# Reading side-chain replacements in a minibinder against ribonuclease VapC

The starting design is an 82-residue minibinder with three helices, and it rests its first two helices and the loop after them against ribonuclease VapC from a Dehalococcoidia bacterium. Every structure and outcome here is computed, so statements about binding are predictions from a modelled interface, not measurements.

Target sequence: MKYLLDTVTLSDPFAPRPNEGVAAWVASQPDDLLCTSVICLGEIRRGLAALGPGSKRSRIERWLADATAGLLEMPILPLTIEVAERWGSMIGLLERTGRRPQLIDSLIAATALVHGLTVVTRNTRDFESCGVVTLNPWT

Starting design: SEDEKEKERIYRDSLKFMESQIKKFLDENGNGKNPEDVERFLHSMKKFILIVPGSSGLFSDEEQEEMFQEFLRRYERIKGER

Predicted structure:
Amino acid sequence: MKYLLDTVTLSDPFAPRPNEGVAAWVASQPDDLLCTSVICLGEIRRGLAALGPGSKRSRIERWLADATAGLLEMPILPLTIEVAERWGSMIGLLERTGRRPQLIDSLIAATALVHGLTVVTRNTRDFESCGVVTLNPWT
Amino acid sequence: SEDEKEKERIYRDSLKFMESQIKKFLDENGNGKNPEDVERFLHSMKKFILIVPGSSGLFSDEEQEEMFQEFLRRYERIKGER
């Protein structure tokens, strides 16, 4: 594993206009280099609740069902004790300097730091203070 | 119908994009001299079809395969012109 896909990267194929460059980047990676976080699945489920009935909702529901059943090829990383400890240390230090990263992003960053992963994201600024390496495939 | 219009747009845009990727690949990889690099590139474009046209829900498995065959024809043509 080398790359942790954030929620925006993971869900881009379901956007009204998927980014072809991002899809090509994902398609070019060996399957064993990609992973995501359980938090990203939770965020996709949260966004699903705002969708009205339709084919897009049904496709995302099926994708989430496959993910939950362990049928995706891509590992889905849990929030372990080690991740929680790394997260607590990171947040404690950042708060002393007046930095207040978003909770969800900081959990993803802590997961990436524990596993030595690069966070694949459109919003590299959101991860800047967390000390994680980022890659923006939109560029 | 709106679905037919969207399907036509996705088809056109996907092939145009994949064609640009052929040119980039050939430029960066010695005009396709290494068979292993070519195999990886063609496989990645097959995965791209699953990700973008495939996730739309508008293309059957047969239509996705037809799109891949059209991509392969463009690959051969562009490589032959260089």

The binder's Phe17, Phe48 and Ile51 cover a target helix running through Glu20, Gly21, Ala23, Ala24 and Ala27. At one edge, binder Ser44 lies against target Ser28, while binder Lys47 pairs with target Asp31 and hydrogen-bonds to the backbone of Ala27 and Gln29. Elsewhere, the binder's loop serines, Ser55 and Ser56, make backbone hydrogen bonds to target Arg59, and binder Arg9 lies against the similarly charged target Arg17.

Each mutant is compared with the working design, the best one so far.

## F48H

With F48H, the modelled interaction gets much weaker. Phe48, on binder helix 2, covers target Glu20, Ala23 and Ala24, whereas the histidine mutant has no reliable pose. A smaller, more polar ring probably suits this alanine-rich surface poorly.

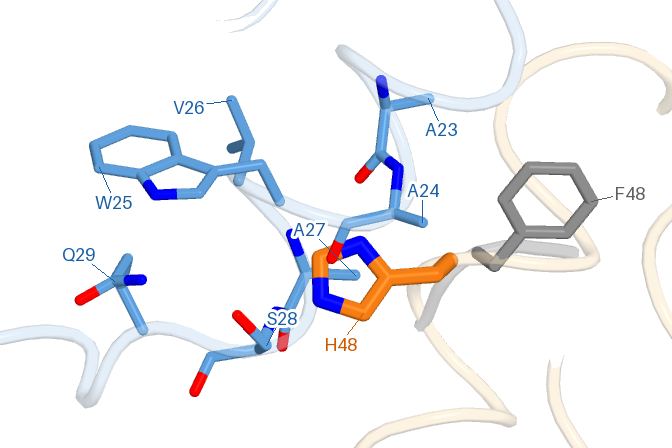
F48H laid onto the earlier pose near target Ala23, Ala24 and Ala27, with the old side chain gray, the new one orange and target residues blue. Here and below, any dashes link polar atoms that lie close in one sampled model; the text goes by what most predictions agree on, which may be fewer bonds.

## V52I

V52I makes the modelled interaction stronger. Valine at this helix 2 position only grazes target Pro18 and Ala23, while isoleucine settles against both and reaches Glu20. The extra methylene seems to fill spare room without introducing a polar group. This mutant becomes the working design.

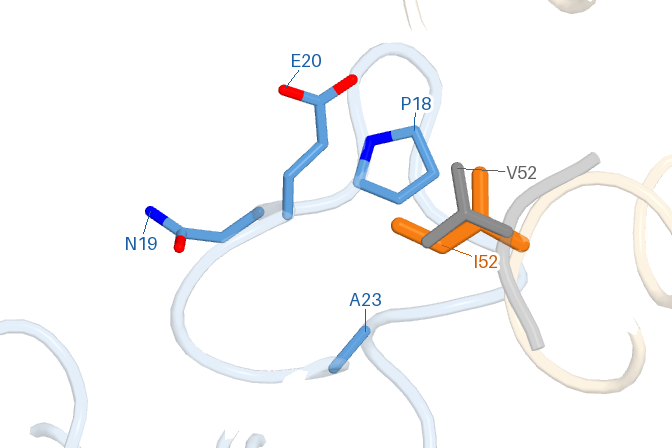
V52I beside target Pro18, Asn19, Glu20 and Ala23.

## Y75F

Y75F leaves the modelled interaction essentially unchanged. The replacement removes a hydroxyl from binder helix 3, where neither ring makes lasting contact with the target. Tyr75 stays.

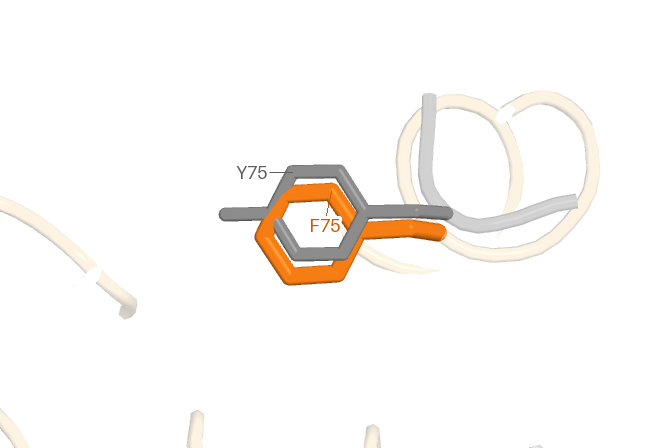
Y75F, with no target residue close enough to draw.

## S44F

The modelled interaction gets stronger with S44F. The serine on helix 2 makes only glancing contact with target Ala27 and Ser28; phenylalanine lies across both and Ala24, plausibly because it reaches farther.

Other contacts shift too. Binder Asp3 gains a hydrogen bond to target Ser55 and a salt bridge to Arg59, and binder Glu6 pairs with target Lys56. Meanwhile binder Phe48 leaves Ala24, and binder Ser55 loses its Pro13 packing and Arg59 hydrogen bond. The benefit may therefore extend beyond the ring itself. S44F joins V52I in the working design.

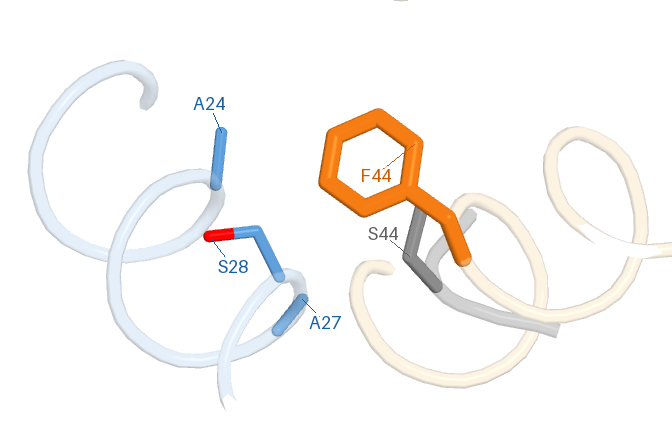
S44F beside target Ala24, Ala27 and Ser28.

## E76R

After E76R, the modelled interaction is weaker. This charge reversal is on binder helix 3, and neither side chain holds a target contact. The salt bridge from binder Glu6 to target Lys56 disappears and binder Ser55 regains target Pro13, but these distant changes offer no clear explanation. Glu76 is kept.

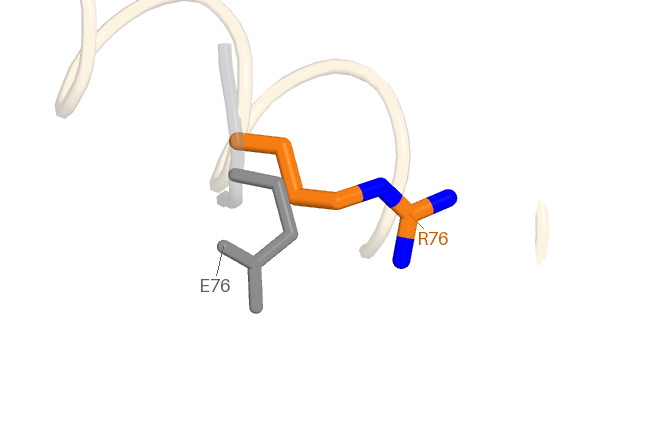
E76R, with no target residue within drawing range.

## D61E

D61E has little effect on the modelled interaction. It lengthens an acidic side chain on helix 3 that does not engage the target in either form. Binder Ser55 picks up target Pro13 without evident benefit, and the working design stands.

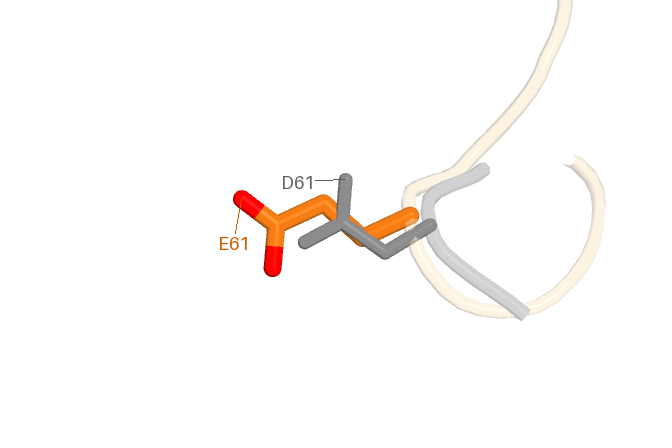
D61E, with no target residue near enough to show.

## L58E

L58E greatly weakens the modelled interaction. Leu58, in the binder's loop, rests against target Arg59. A glutamate might seem a natural partner for arginine, yet the mutant cannot be placed with confidence. Leucine may be supplying nonpolar contact with the arginine, or supporting the loop, in a way a carboxylate cannot.

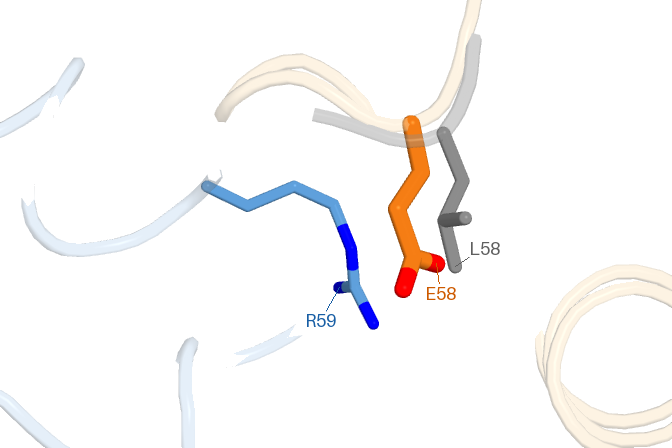
L58E laid onto the earlier pose beside target Arg59.

## S56N + S60T

Together, S56N + S60T make the modelled interaction much weaker. Both sit in the binder's loop, where Ser56 makes a backbone hydrogen bond to target Arg59 and Ser60 has no persistent partner. No dependable pose emerges, so the contacts cannot say which replacement is responsible. Both serines stay for this step.

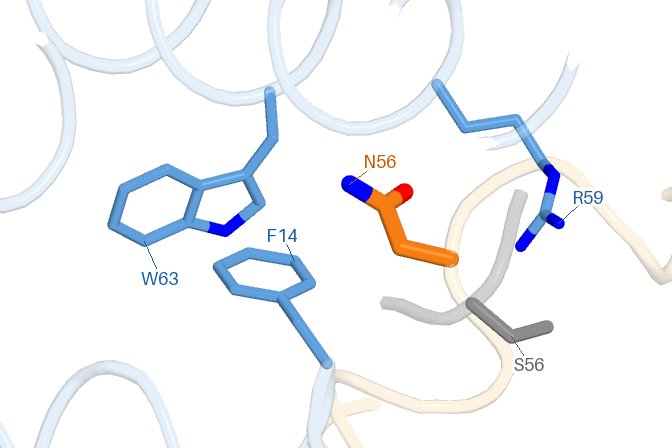
S56N laid onto the earlier pose near target Phe14, Arg59 and Trp63.

## D3M + R9Q

For D3M + R9Q, the modelled interaction is much weaker. On binder helix 1, methionine gives up Asp3's salt bridge to target Arg59 and hydrogen bond to target Ser55. Glutamine still lies against target Arg17 and removes the like-charge pairing, but loses Arg9's hydrogen bond to the Pro16 backbone. Binder Glu6 also parts from target Lys56. The lost polar contacts probably outweigh any relief from repulsion, though the two replacements cannot be separated.

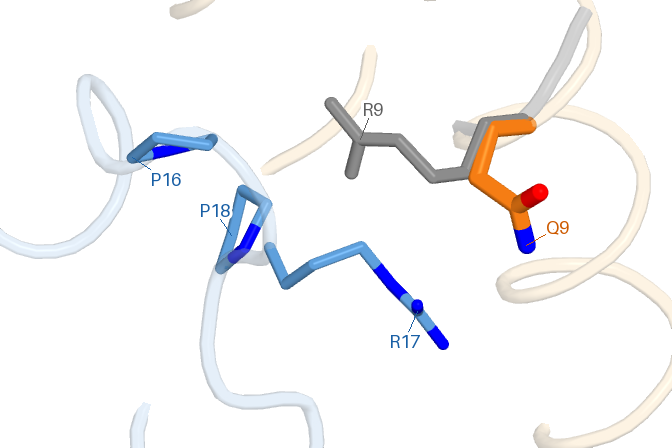
R9Q beside target Pro16, Arg17 and Pro18.

## P53A + S56N

P53A + S56N gives a stronger modelled interaction. Binder position 53, on helix 2, has no steady target contact as proline or alanine. In the loop, Asn56 keeps the backbone hydrogen bond to target Arg59, adds one to the Pro13 backbone, and nestles against Pro13 and Phe14. Binder Ile10 gains target Pro18 and binder Phe48 recovers Ala24, although the Glu6 bridge to target Lys56 is lost.

S56N fared badly alongside S60T, so its context matters. Removing proline may let the backbone position the amide better, but neither replacement is tested alone. Both enter the working design.

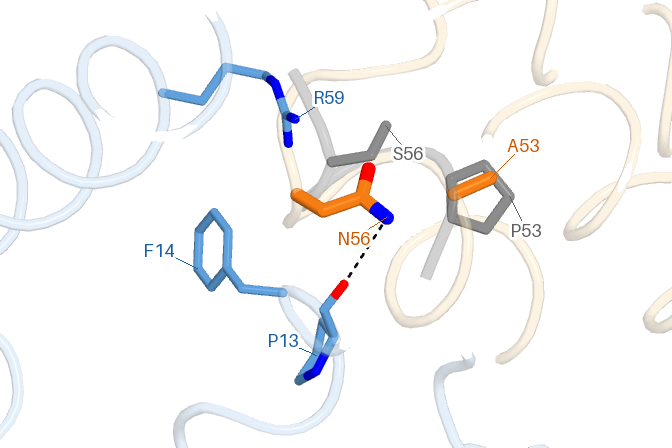
P53A + S56N with target Pro13, Phe14 and Arg59.

## D13S + F48M

The modelled interaction becomes much weaker with D13S + F48M. Serine removes a helix 1 charge that sits near the like-charged target Glu20, while methionine replaces the ring covering Glu20, Ala23 and Ala24. The mutant's placement is uncertain. Given F48H, loss of the phenylalanine is a reasonable suspect, but D13S may contribute.

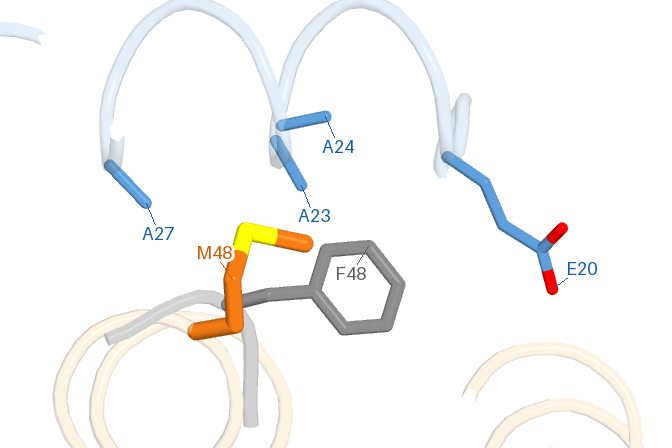
F48M near target Glu20, Ala23, Ala24 and Ala27.

## D13L + L58A

D13L + L58A also leaves the modelled interaction much weaker. Binder Leu13 sheds the charge near target Glu20 but only brushes Arg17 and Pro18. Ala58 still touches target Arg59, with less surface to offer. Binder Arg9 and Ile10 lose their packing against target Arg17 and Pro18, respectively, which suggests that helix 1 sits less snugly. Either replacement could be the cause.

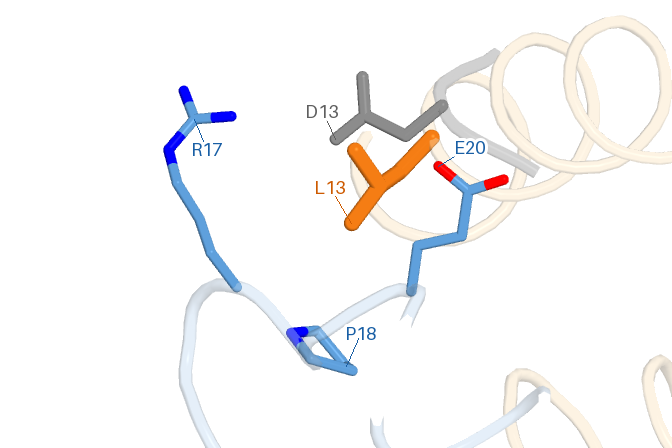
D13L beside target Arg17, Pro18 and Glu20.

## F44E

With F44E, the modelled interaction stays about level. Glutamate keeps contact with target Ser28 but gives up the ring's packing on Ala24 and Ala27. In this background, then, binder position 44 does not need to be aromatic. Perhaps reaching farther than serine is enough at this edge. The working design retains Phe44.

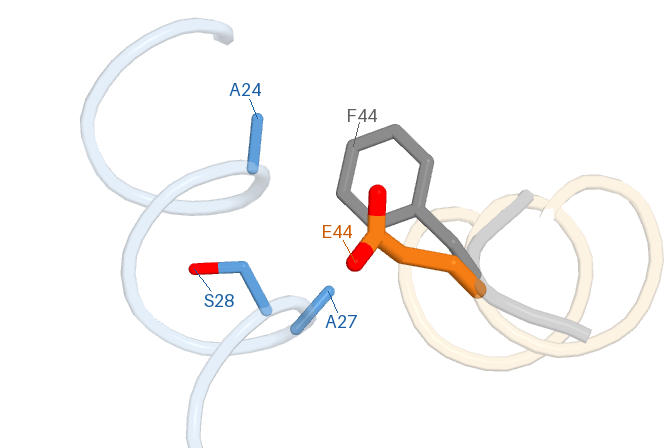
F44E near target Ala24, Ala27 and Ser28.

## D13N + S55H

D13N + S55H makes no appreciable difference to the modelled interaction. Binder Asn13 removes the charge near target Glu20 and only skims that residue and Arg17. In the loop, His55 packs against target Pro13, where serine merely brushed Pro13, Phe14 and Trp63. Both changes look helpful on paper, but they may be minor or offset each other. Neither is adopted.

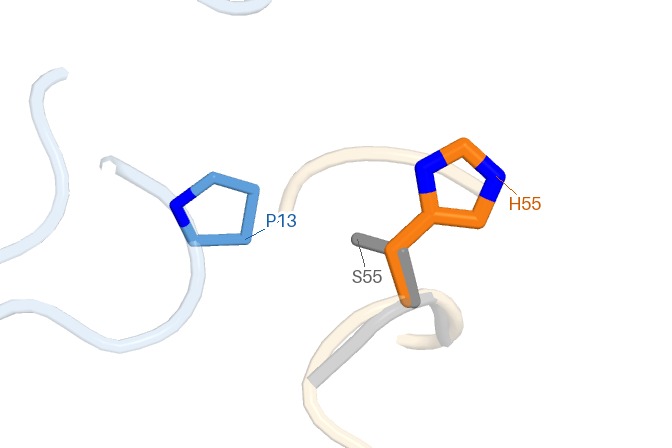
S55H beside target Pro13.

## I51A + S55G

Under I51A + S55G, the modelled interaction weakens sharply. Ile51, on binder helix 2, spans target Ala23, Val26 and Ala27; alanine reaches only Ala23. Gly55 makes only faint contacts and may loosen the loop. Helix 1 changes partners too: binder Asp3 loses target Ser55 and Arg59, Glu6 swaps Arg59 for Arg17, and Ile10 gains Arg17. Lost nonpolar bulk could underlie this rearrangement, but so could the glycine.

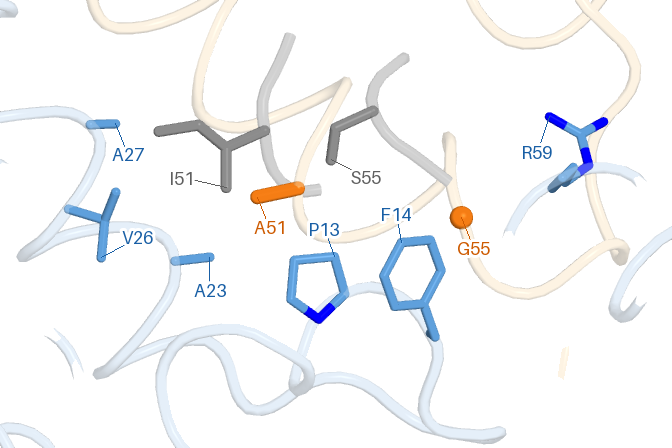
I51A + S55G with target Pro13, Phe14, Ala23, Val26, Ala27 and Arg59.

## I51V + L58F

I51V + L58F produces a much weaker modelled interaction. Valine shortens the binder side chain lying on target Ala23, Val26 and Ala27, while phenylalanine enlarges the one against Arg59. Both remain hydrophobic, yet no convincing pose results. Shape probably matters at one or both sites.

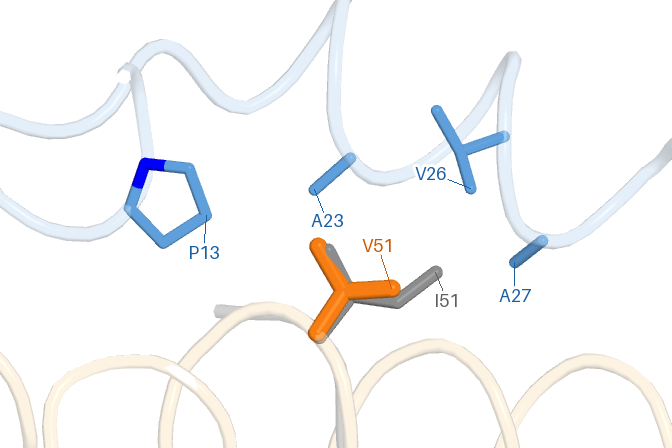
I51V near target Pro13, Ala23, Val26 and Ala27.

## F44S + F48K

The pair F44S + F48K makes the modelled interaction far weaker. It strips from helix 2 the rings covering target Glu20, Ala23, Ala24, Ala27 and Ser28, and leaves no trustworthy pose. Lysine could in principle pair with Glu20, but would bring a charge onto the alanines. Since earlier designs dock with Ser44, F48K is the likelier cause, though it is not isolated.

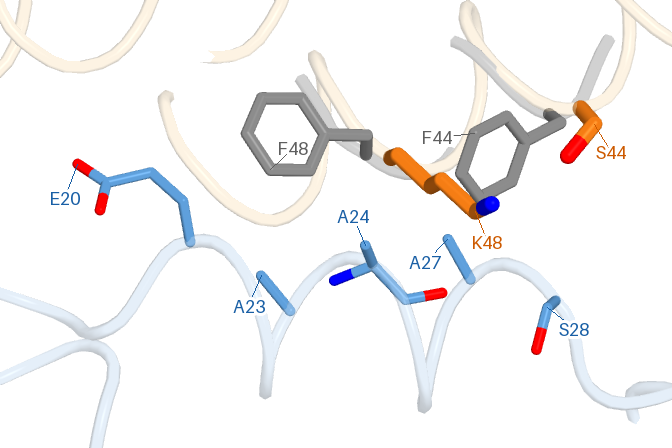
F44S + F48K laid onto the earlier pose near target Glu20, Ala23, Ala24, Ala27 and Ser28.

## L58F

On its own, L58F makes the modelled interaction much weaker. The ring still lies against target Arg59, but the working design's salt bridge from binder Glu6 to that arginine disappears. The bulkier side chain may disturb how Arg59 sits. This replacement could also account for the result of I51V + L58F, leaving the effect of Val51 unknown.

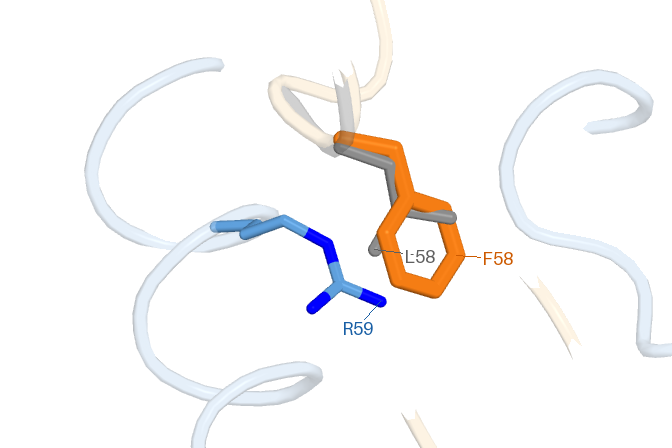
L58F beside target Arg59.

## R9V + L58I

R9V + L58I weakens the modelled interaction. Binder Val9 stays against target Arg17 without the like charge, but its side chain cannot replace the hydrogen bond to the Pro16 backbone. Ile58 keeps contact with target Arg59, though it branches closer to the backbone than leucine. Either the lost bond or the altered shape might explain the decline, and the working design is unchanged.

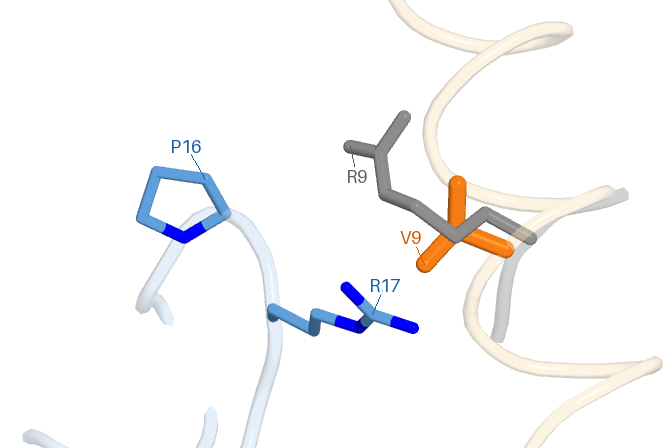
R9V beside target Pro16 and Arg17.

## The resulting design

The best design carries S44F + V52I + P53A + S56N. Its modelled interaction is much stronger than that of the starting design, and its interface is predicted with confidence.

Final design: SEDEKEKERIYRDSLKFMESQIKKFLDENGNGKNPEDVERFLHFMKKFILIIAGSNGLFSDEEQEEMFQEFLRRYERIKGER

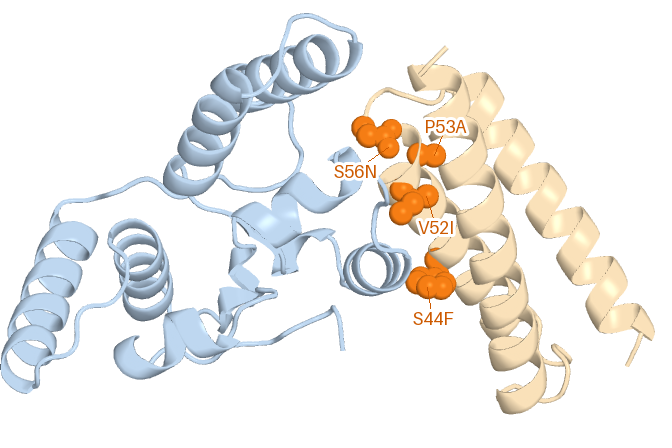
The whole final complex, with the target pale blue, the binder pale orange and side chains that differ from the start as orange spheres.

## What this target wants from a binder

The predictions favor substantial nonpolar side chains over the target helix from Glu20 to Ala27, supplied by binder Phe17, Phe48, Ile51 and Ile52. Every mutant that replaces Phe48 or shrinks Ile51 fares much worse, although most carry a second change. Position 52 prefers isoleucine to valine. Position 44, by target Ser28, is more forgiving: phenylalanine improves on serine, and glutamate later does about as well.

Around this patch, the models favor keeping polar partners: binder Asp3 and Glu6 for target Arg59, Arg9 for the Pro16 backbone, and Lys47 for Asp31, though Glu6 and Lys47, like Phe17, are never varied. In the binder's loop, they favor Asn56 against target Pro13 and Phe14 when accompanied by Ala53, and leucine at position 58 against Arg59, where glutamate and phenylalanine are each costly.

The predictions argue against trading these fitted side chains for apparent charge complementarity, and no mutant that removes the like charges at binder Arg9 or Asp13 comes out ahead. Conservative replacements on helix 3 offer no predicted gain, and a charge reversal there can weaken the modelled interaction without touching the target.